Reading a Nanobody Interface on the Toxin RelE

The target is RelE, a bacterial toxin, and the binder is a nanobody, a single antibody domain that reaches out with three loops, CDR1 to CDR3. Every structure and every outcome here is computed, with binding judged from modelled complexes, and nothing was measured in a laboratory.

Target, RelE: MRHCRMIKFMKTKPITVVETSVFTRRADKILGEEGRKAVIDFLANNPLAGDEIPETGGVRKVRISARGKGKSGGARVIYYYLDDDMPLFALLIYGKDEQDDMTAEQKKIVSKLAASIKGSHRRRKVK
Starting design, nanobody: DVQLQASGGGSVQAGGSLRLSCVASQNILDFYFMGWYRQVPGSQRERVALIFLDVTDYAGSVEGRFTISRDNAKNSIYLQMNNLKPEDSAVYYCRATDGRSYWGQGTQVTVSS

Computed backbone of the complex, before any changes:
């Protein structure tokens, strides 16, 4: 029953997690639907658990154990979290052995995504 | 098992336009980073354009002239190349990443003066 986080942005301060379409699809494939929902719940309750990726303006990487069936291979989640005034954005996920560190080019485009999210959020907050 | 098929290359005069296509054998929603690279014989392959979701990044030499885009329904990415210059002549490759990188076969672009 911890499966649904409403996608809403409000100053009422529940920690909302927004998934990118590619995150949702890959998390379902790697972890199954229940595993994805567990990851979302974990991030919602632990937004600072991941380490900041240098030079990305708030993008973080965290290792997460996935399923309760004991078949966890682990997963790495890349997400953007600035503060409690905006949602946490689950950007991408990959299995423990699928990807080395992001390249400089990949970090640059992920940083641009984070900046775009921040800019869009600030414009929406302008009354 | 992931196959990327690039097409749309050809010969064009300077100032002309071409549109490259890259079709994936799998649903492109499974990829995080997709992009276009190019290579002139004797040189290293260079990044031309990269797309992640709706965010794009371009090499400075092509910014303002080239546009990368995605069509999820067709499992494709594209590179619209406008105002082509002789220095844009190269073999163009598409790339996709889902944790590992996959490369398409090249398509030749030749821009004559």
């Amino acid at each position: 029953m911890r499966h649904c986080r409403m996608i809403k942005f409000m100053k009422t301060k529940p920690i909302t997690v927004v998934e990118t379409s590619v995150f949702t699809r890959r998390a379902d494939k790697i972890l199954g639907e229940e595993g994805r929902k567990a990851v979302i719940d974990f991030l919602a309750n632990n937004p600072l658990a991941g380490d900041e990726i240098p030079e990305t303006g708030g993008v973080r990487k965290v290792r997460i154990s996935a399923r309760g069936k004991g078949k966890s291979g682990g997963a790495r989640v890349i997400y953007y979290y600035l503060d409690d005034d905006m949602p946490l954005f689950a950007l991408l996920i990959y299995g423990k052995d699928e990807q080395d560190d992001m390249t400089a080019e990949q970090k640059k485009i992920v940083s641009k995504l984070a900046a775009s999210i921040k800019g869009s959020h600030r414009r929406r907050k302008v009354k | 098992d992931v196959q990327l098929q690039a097409s749309g290359g050809g010969s064009v005069q300077a100032g002309g336009s071409l549109r490259l296509s890259c079709v994936a054998s799998q649903n492109i929603l499974d990829f995080y980073f997709m992009g276009w690279y190019r290579q002139v014989p004797g040189s290293q392959r260079e990044r031309v354009a990269l797309i992640f979701l709706d965010v794009t990044d371009y090499a400075g030499s092509v910014e303002g002239r080239f546009t990368i885009s995605r069509d999820n329904a067709k499992n494709s990415i594209y590179l619209q190349m406008n105002n082509l210059k002789p220095e844009d002549s190269a073999v163009y490759y598409c790339r996709a990443t889902d944790g590992r990188s996959y490369w398409g076969q090249g398509t030749q672009v030749t821009v004559s003066s």

Residues are numbered sequentially along each chain. In the starting model the nanobody sits on RelE's helices and an adjoining strand. From CDR1, D30 forms salt bridges with the target's R25 and K29, Y32 lies against V22 and L92, and F33 covers Q106, I109 and V110. From CDR2, F52 and V55 cover I109 and L113, while D57 pairs with K108 and K112. In CDR3, the backbone of D98 hydrogen-bonds to R26. Each design below changes the best design so far. F33L means that F at position 33 becomes L.

1. Problem: Real talk, is F33L, a swap in CDR1, bad news for predicted binding? Solution: Yes, predicted binding suffers badly, and the starting design stays the best so far. F33 lies on the target's Q106, I109 and V110. With L33 the model finds no placement it can trust. Perhaps the smaller, non-aromatic side chain covers too little of that surface in this setting.

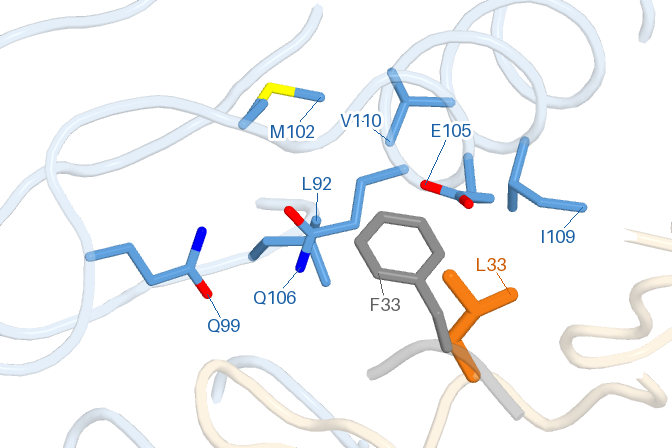
F33L in close-up, with the old side chain in gray, the new one in orange, and target residues including Q106, I109 and V110 in blue. In every panel, a dashed line is a polar contact in that particular model; the text counts only contacts that most of the models share.

2. Problem: True or false: compared with the best design so far, D57G in CDR2 changes predicted binding very little. Solution: False; it deteriorates sharply in the prediction, so D57 stays. D57 makes salt bridges with the target's K108 and K112. Glycine has no side chain to carry a charge, which probably leaves both lysines unanswered, and the modelled complex loses its dependable pose.

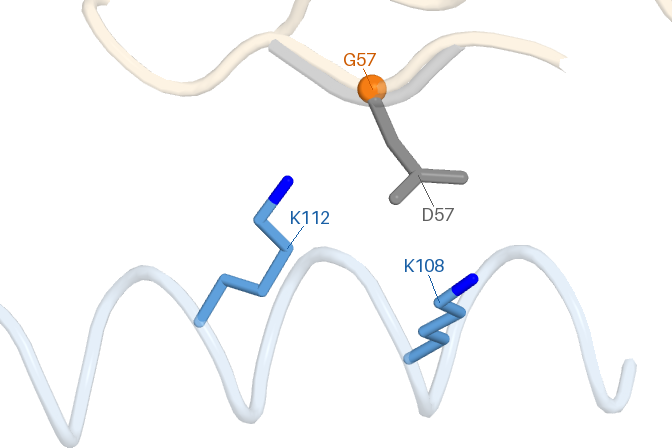
D57G laid onto the earlier design's pose, with the target's K108 and K112.

3. Problem: Could L29F/D98T/S101D, one swap in CDR1 and two in CDR3, cost the binder some of its predicted grip? Solution: No, the predicted grip tightens, and all three swaps are carried forward. The contacts don't explain why. F29 still touches the target's R25, T98 keeps the backbone hydrogen bond to R26, and D101 has no steady contact. Elsewhere, Y32 even loses its bond to the backbone of I93. The gain belongs to the trio, since no swap is tested alone.

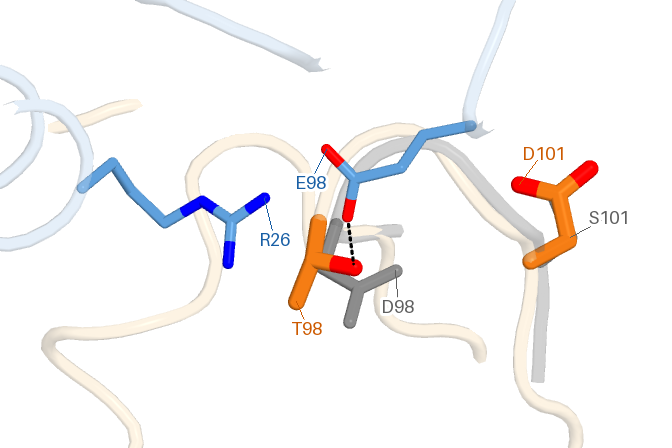
D98T and S101D, with the target's R26 and E98.

4. Problem: Real talk, is D54S in CDR2 bad news for predicted binding? Solution: No, it's neutral news: the prediction hardly moves, and D54 is kept. D54 only brushes the target's L113, and S54 has no lasting contact at all. A residue with so little to do can probably change at little cost. Y32 regains contacts with R26 and I93, but without a clear predicted benefit.

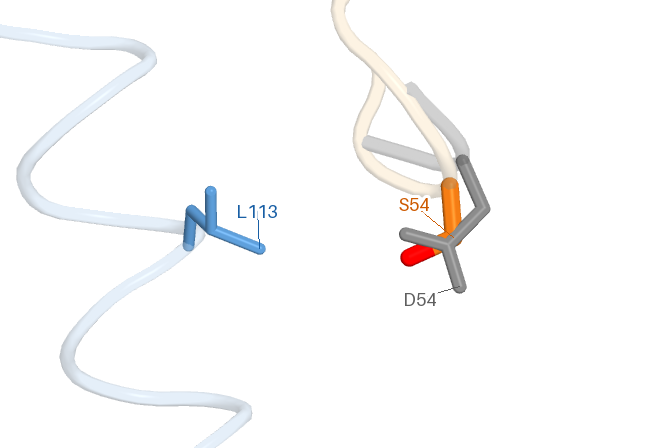
D54S, with the target's L113.

5. Problem: True or false: swapping the small G99 of CDR3 for a large aromatic, G99F, changes predicted binding very little. Solution: False; predicted binding deteriorates, though without collapsing, and G99 stays. G99 lightly touches the target's Y94, E98 and Q99, whereas F99 lies firmly against R26 and E98. More contact comes with a worse prediction, so the contacts alone don't explain it. Crowding by the bulky ring is one possibility.

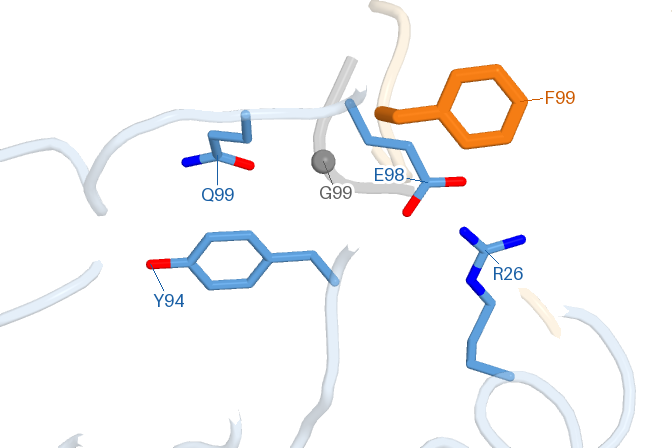
G99F, with the target's R26, Y94, E98 and Q99.

6. Problem: Could F33Y/L50F/G99D, one swap in each CDR, cost the binder some of its predicted grip? Solution: Yes, the predicted grip loosens severely, and none of the three is kept. In the best design so far, F33 covers the target's L92, Q106, I109 and V110, L50 rests on E105, and G99 makes only light contact. The new trio has no reliable pose. D99 would bring a negative charge near E98, a plausible source of repulsion, but the swaps can't be told apart.

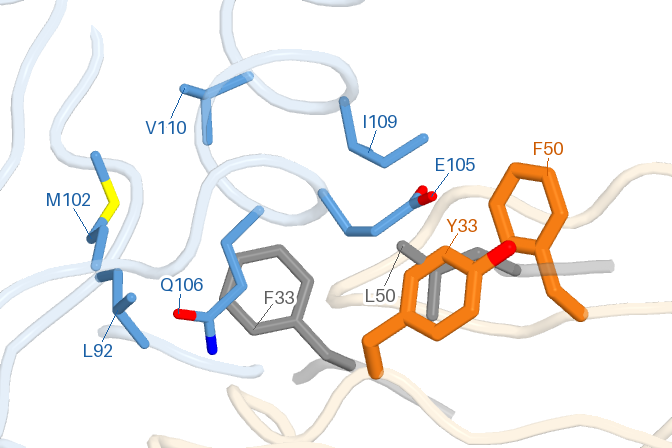
F33Y and L50F, with target residues including L92, E105, Q106 and I109.

7. Problem: Real talk, is F33L/V55F/G99Y, again spread over all three CDRs, bad news for predicted binding? Solution: Yes, predicted binding suffers heavily, and the best design so far stands. F33 covers L92, Q106, I109 and V110 on the target, and V55 fits against I109, K112 and L113. The altered complex can't be placed with confidence. F55 and Y99 are both much larger than what they replace, so crowding may contribute, but blame can't be assigned.

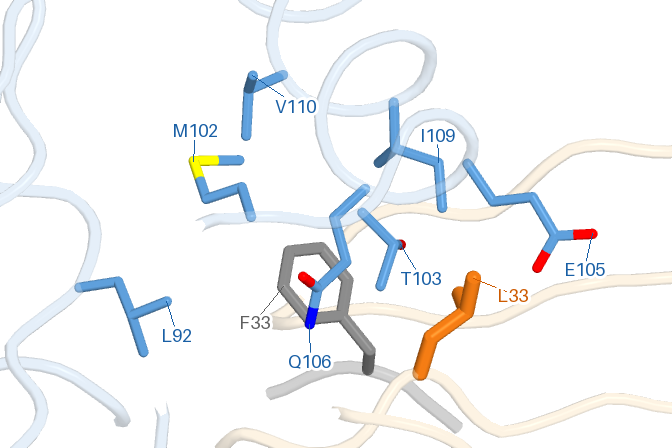
F33L, with target residues including L92, Q106, I109 and V110.

8. Problem: True or false: compared with the best design so far, F33D/F52Y, in CDR1 and CDR2, changes predicted binding very little. Solution: False; it deteriorates drastically in the prediction, and both phenylalanines remain. They share a greasy patch of the target: L92, I109 and V110, with F52 also reaching L113. No trustworthy pose survives the pair. A charged D33 is likely a poor match for that patch, although F52Y may matter too.

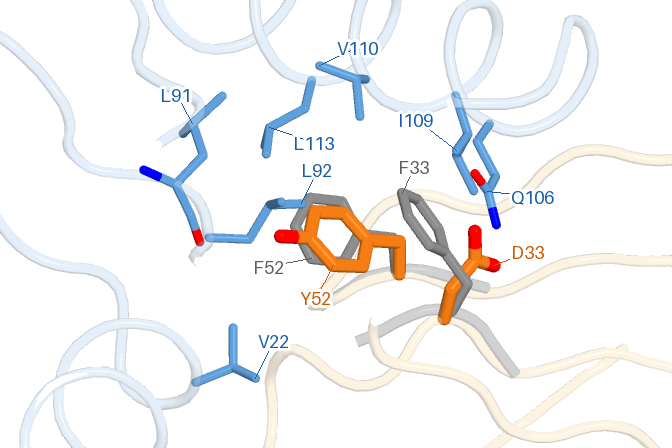
F33D and F52Y laid onto the earlier design's pose, with target residues including L92, I109, V110 and L113.

9. Problem: Could Y32K/L53F, in CDR1 and CDR2, cost the binder some of its predicted grip? Solution: Yes, most of it by the model's reckoning, so Y32 and L53 stay. Y32 lies against the target's V22, L92 and Y94 and hydrogen-bonds to Q99, while L53 touches T20. The double swap leaves the pose uncertain. K32 probably suits the greasy V22 and L92 less well than an aromatic ring, but L53F isn't cleared of blame.

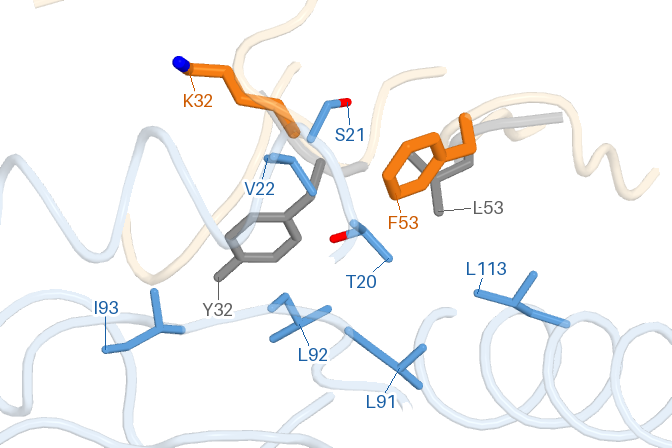
Y32K and L53F laid onto the earlier design's pose, with target residues including T20, V22 and L92.

10. Problem: Real talk, is D30Y/G99S, in CDR1 and CDR3, bad news for predicted binding? Solution: Yes, predicted binding suffers greatly, and neither swap is adopted. D30 holds a salt bridge with the target's R25, and G99 makes light contact with Y94, E98 and Q99. Afterwards the model can't settle the complex. Tyrosine lacks the negative charge that answers R25, a likely part of the loss, with the share due to G99S unknown.

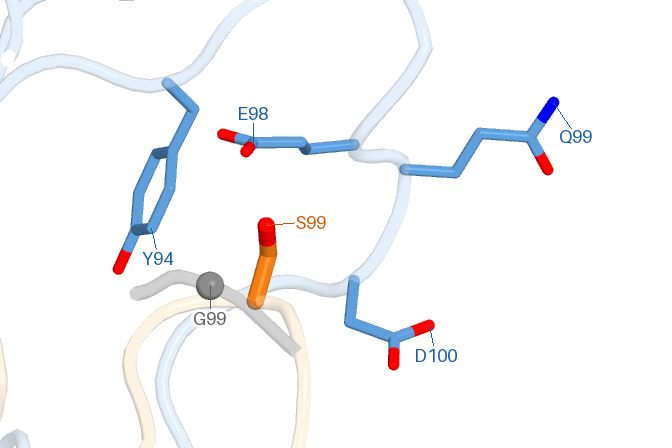
G99S, with the target's Y94, E98, Q99 and D100.

11. Problem: True or false: swapping two CDR3 neighbours together, T98N/G99N, changes predicted binding very little. Solution: False; the prediction deteriorates by a wide margin, and T98 and G99 stay. T98 bonds to the target's R26 through its backbone, which any residue could in principle offer, and G99 makes only light contact. Yet the pose is no longer dependable. The contacts don't say why, or which asparagine matters more.

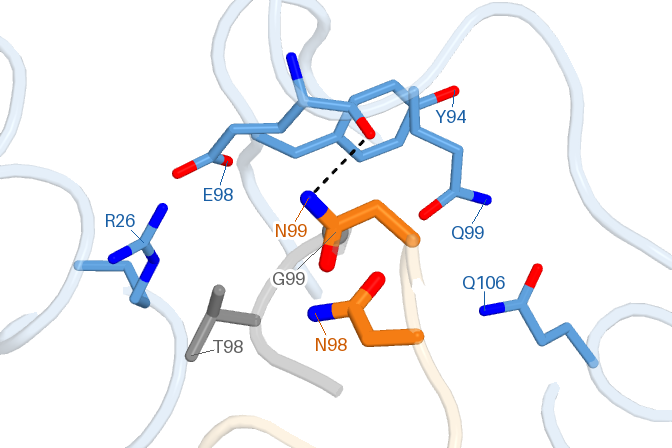
T98N and G99N, with the target's R26, Y94, E98, Q99 and Q106.

12. Problem: Could F52L/L53E, side by side in CDR2, cost the binder some of its predicted grip? Solution: No, the grip is predicted to tighten, and both swaps join the best design so far. L52 gives up L92 but still covers the target's I109, V110 and L113. E53 does more than L53, which touched only T20: it also meets V22 and L113 and hydrogen-bonds to S21 and to the backbone of V22. Glutamate's polar end allows bonds that leucine can't make, which may help, though the pair is untested separately.

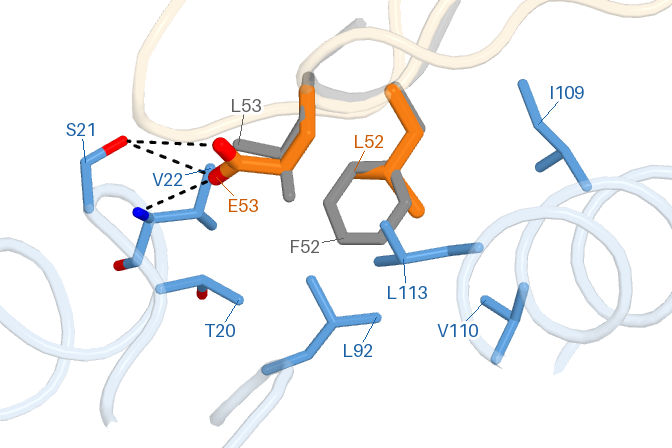
F52L and L53E, with target residues including T20, S21, V22, I109 and L113.

13. Problem: Real talk, is F33L in CDR1, now tried on the updated design, bad news for predicted binding? Solution: No, good news: predicted binding rises, and L33 is carried forward. F33 covered the target's L92, Q106, I109 and V110, while L33 keeps only I109. In exchange, F29 now reaches S21 and V22, and N27 touches R25. The smaller side chain may let CDR1 settle differently. The same swap did badly on the starting design, so its value depends on its surroundings.

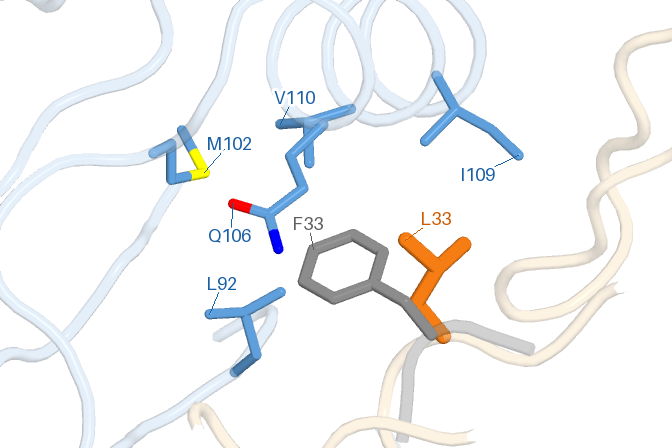
F33L on the updated design, with the target's L92, M102, Q106, I109 and V110.

14. Problem: True or false: compared with the best design so far, F29P/F31P/L50F, two swaps in CDR1 and one in CDR2, changes predicted binding very little. Solution: False; it deteriorates severely in the prediction, and all three original residues stay. F29 rests on the target's S21 and V22, F31 grazes V22, and L50 rests on E105. The new model has no convincing pose. Proline lacks an aromatic ring and stiffens a loop, so the two prolines are suspects, but L50F came along with them.

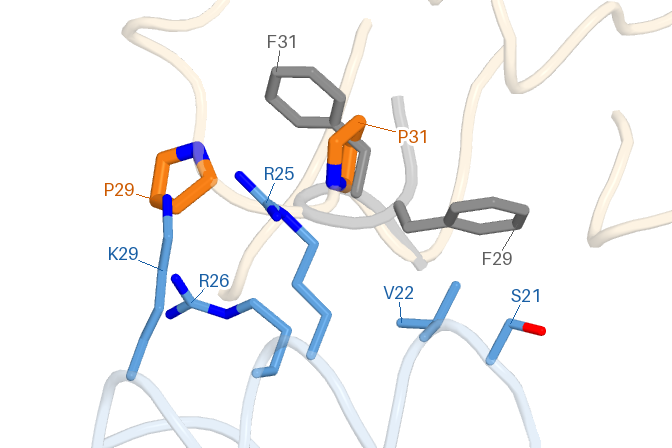
F29P and F31P laid onto the earlier design's pose, with the target's S21, V22, R25, R26 and K29.

15. Problem: Could E53D/G99S, in CDR2 and CDR3, cost the binder some of its predicted grip? Solution: Yes, the predicted grip loosens dramatically, and E53 and G99 are kept. E53 lies against the target's T20 and L113. Aspartate carries the same charge on a shorter side chain, so it may fall short, but G99S could equally be responsible. The pair leaves no pose the model trusts.

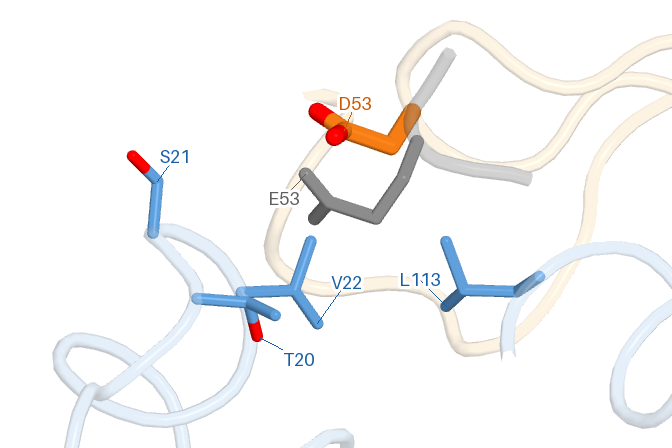
E53D laid onto the earlier design's pose, with the target's T20, S21, V22 and L113.

16. Problem: Real talk, is F29L/L33F, which restores two of the starting CDR1 residues, bad news for predicted binding? Solution: Yes, predicted binding suffers, though the pose holds, and F29 and L33 stay. F33 recovers L92, Q106 and V110 on the target, but L29 trades S21 and V22 for R25, and Y32 loses its hydrogen bonds to Q99 and Q106. Those losses may outweigh the wider cover from F33.

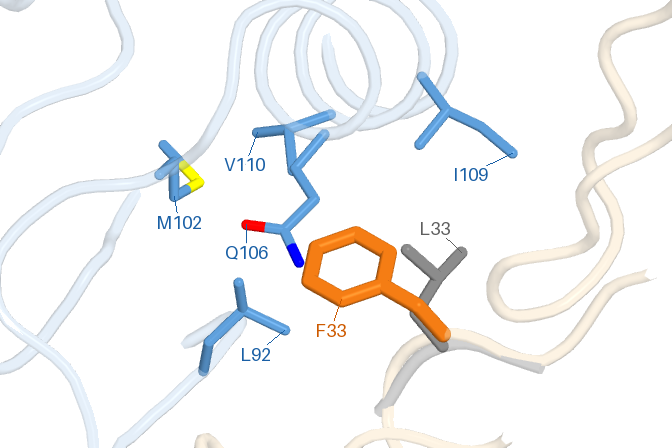
L33F, with the target's L92, M102, Q106, I109 and V110.

17. Problem: True or false: compared with the best design so far, I51D in CDR2 changes predicted binding very little. Solution: False; it deteriorates greatly in the prediction, and I51 stays. Both I51 and D51 only graze the target's I109, but F29 loses S21 and V22, and N27 loses R25. A charge beside greasy I109 is probably unwelcome, even where contact is slight.

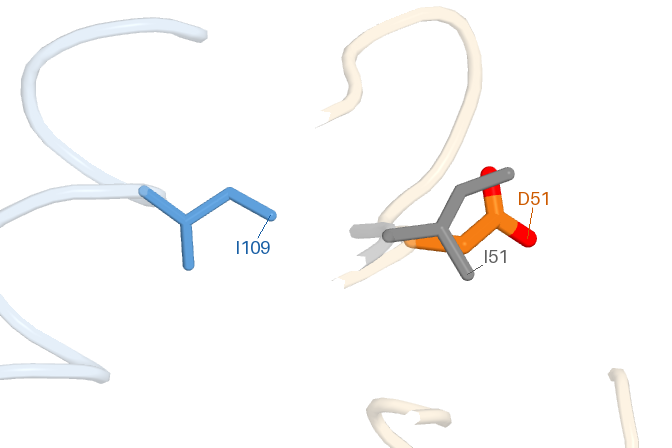
I51D, with the target's I109.

18. Problem: Could Q26E/L52W/D57Y, one swap in CDR1 and two in CDR2, cost the binder some of its predicted grip? Solution: Yes, a great deal of it in the prediction, and none is adopted. Q26 barely meets the target's K29, L52 covers I109 and L113, and D57 pairs with K108 and K112. No firm pose remains. As with D57G, the negative charge facing the lysines is gone, a likely factor, though L52W may also crowd the site.

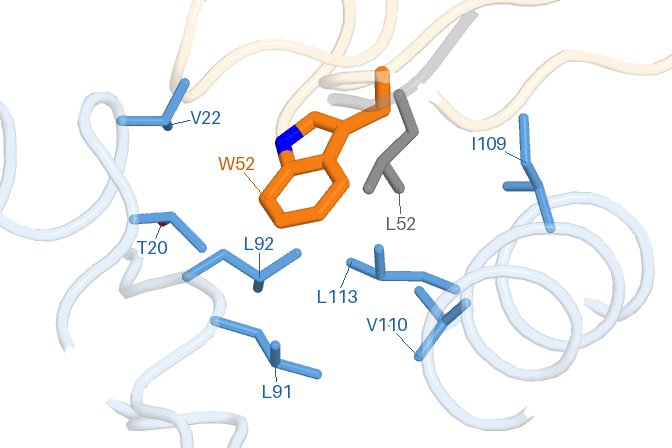
L52W laid onto the earlier design's pose, with target residues including V22, L92, I109 and L113.

The best design overall is the one reached with F33L on the updated design. It carries L29F, F33L, F52L, L53E, D98T and S101D, and is predicted to bind far better than the starting design.

Best design, nanobody: DVQLQASGGGSVQAGGSLRLSCVASQNIFDFYLMGWYRQVPGSQRERVALILEDVTDYAGSVEGRFTISRDNAKNSIYLQMNNLKPEDSAVYYCRATTGRDYWGQGTQVTVSS

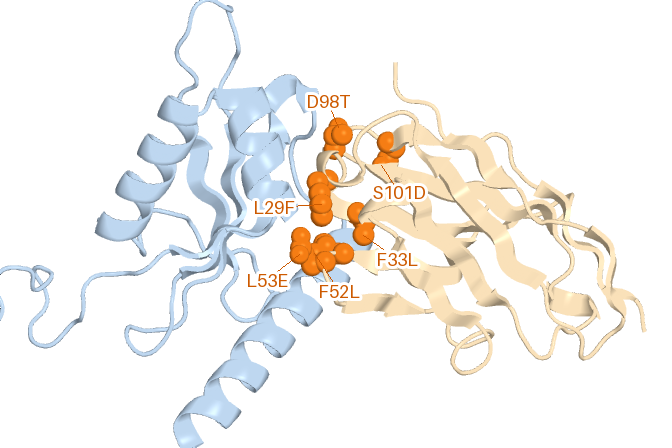
The whole modelled complex, with RelE in pale blue, the nanobody in pale orange, and the side chains that differ from the start as orange spheres.

What does RelE want from a binder? The predictions favor matching each part of its surface in kind. The greasy stretch around I109 and L113 favors modest nonpolar side chains at 33, 52 and 55, and a nonpolar residue at 51, where a lone aspartate does great harm. Leucine at 33 pays off only after the other changes are in place. The basic residues favor acids: D57 for K108 and K112, and D30 for R25 and K29. Losing D57 alone is costly, while the case for D30 rests on a paired swap. Y32 suits L92 and Q99, F29 suits S21 and V22, and E53 suits T20 and L113, though those preferences also come from combined swaps. Arginines at 47 and 95 face E105, and R100 faces D97, in the final model, but none was varied. At 99, glycine is the safe choice: phenylalanine alone is worse, and every other replacement appears only in failing combinations. Position 54 tolerates serine. Above all, the predictions advise against removing the charge at 57, placing a charge against the greasy patch, or counting contacts as if more were always better.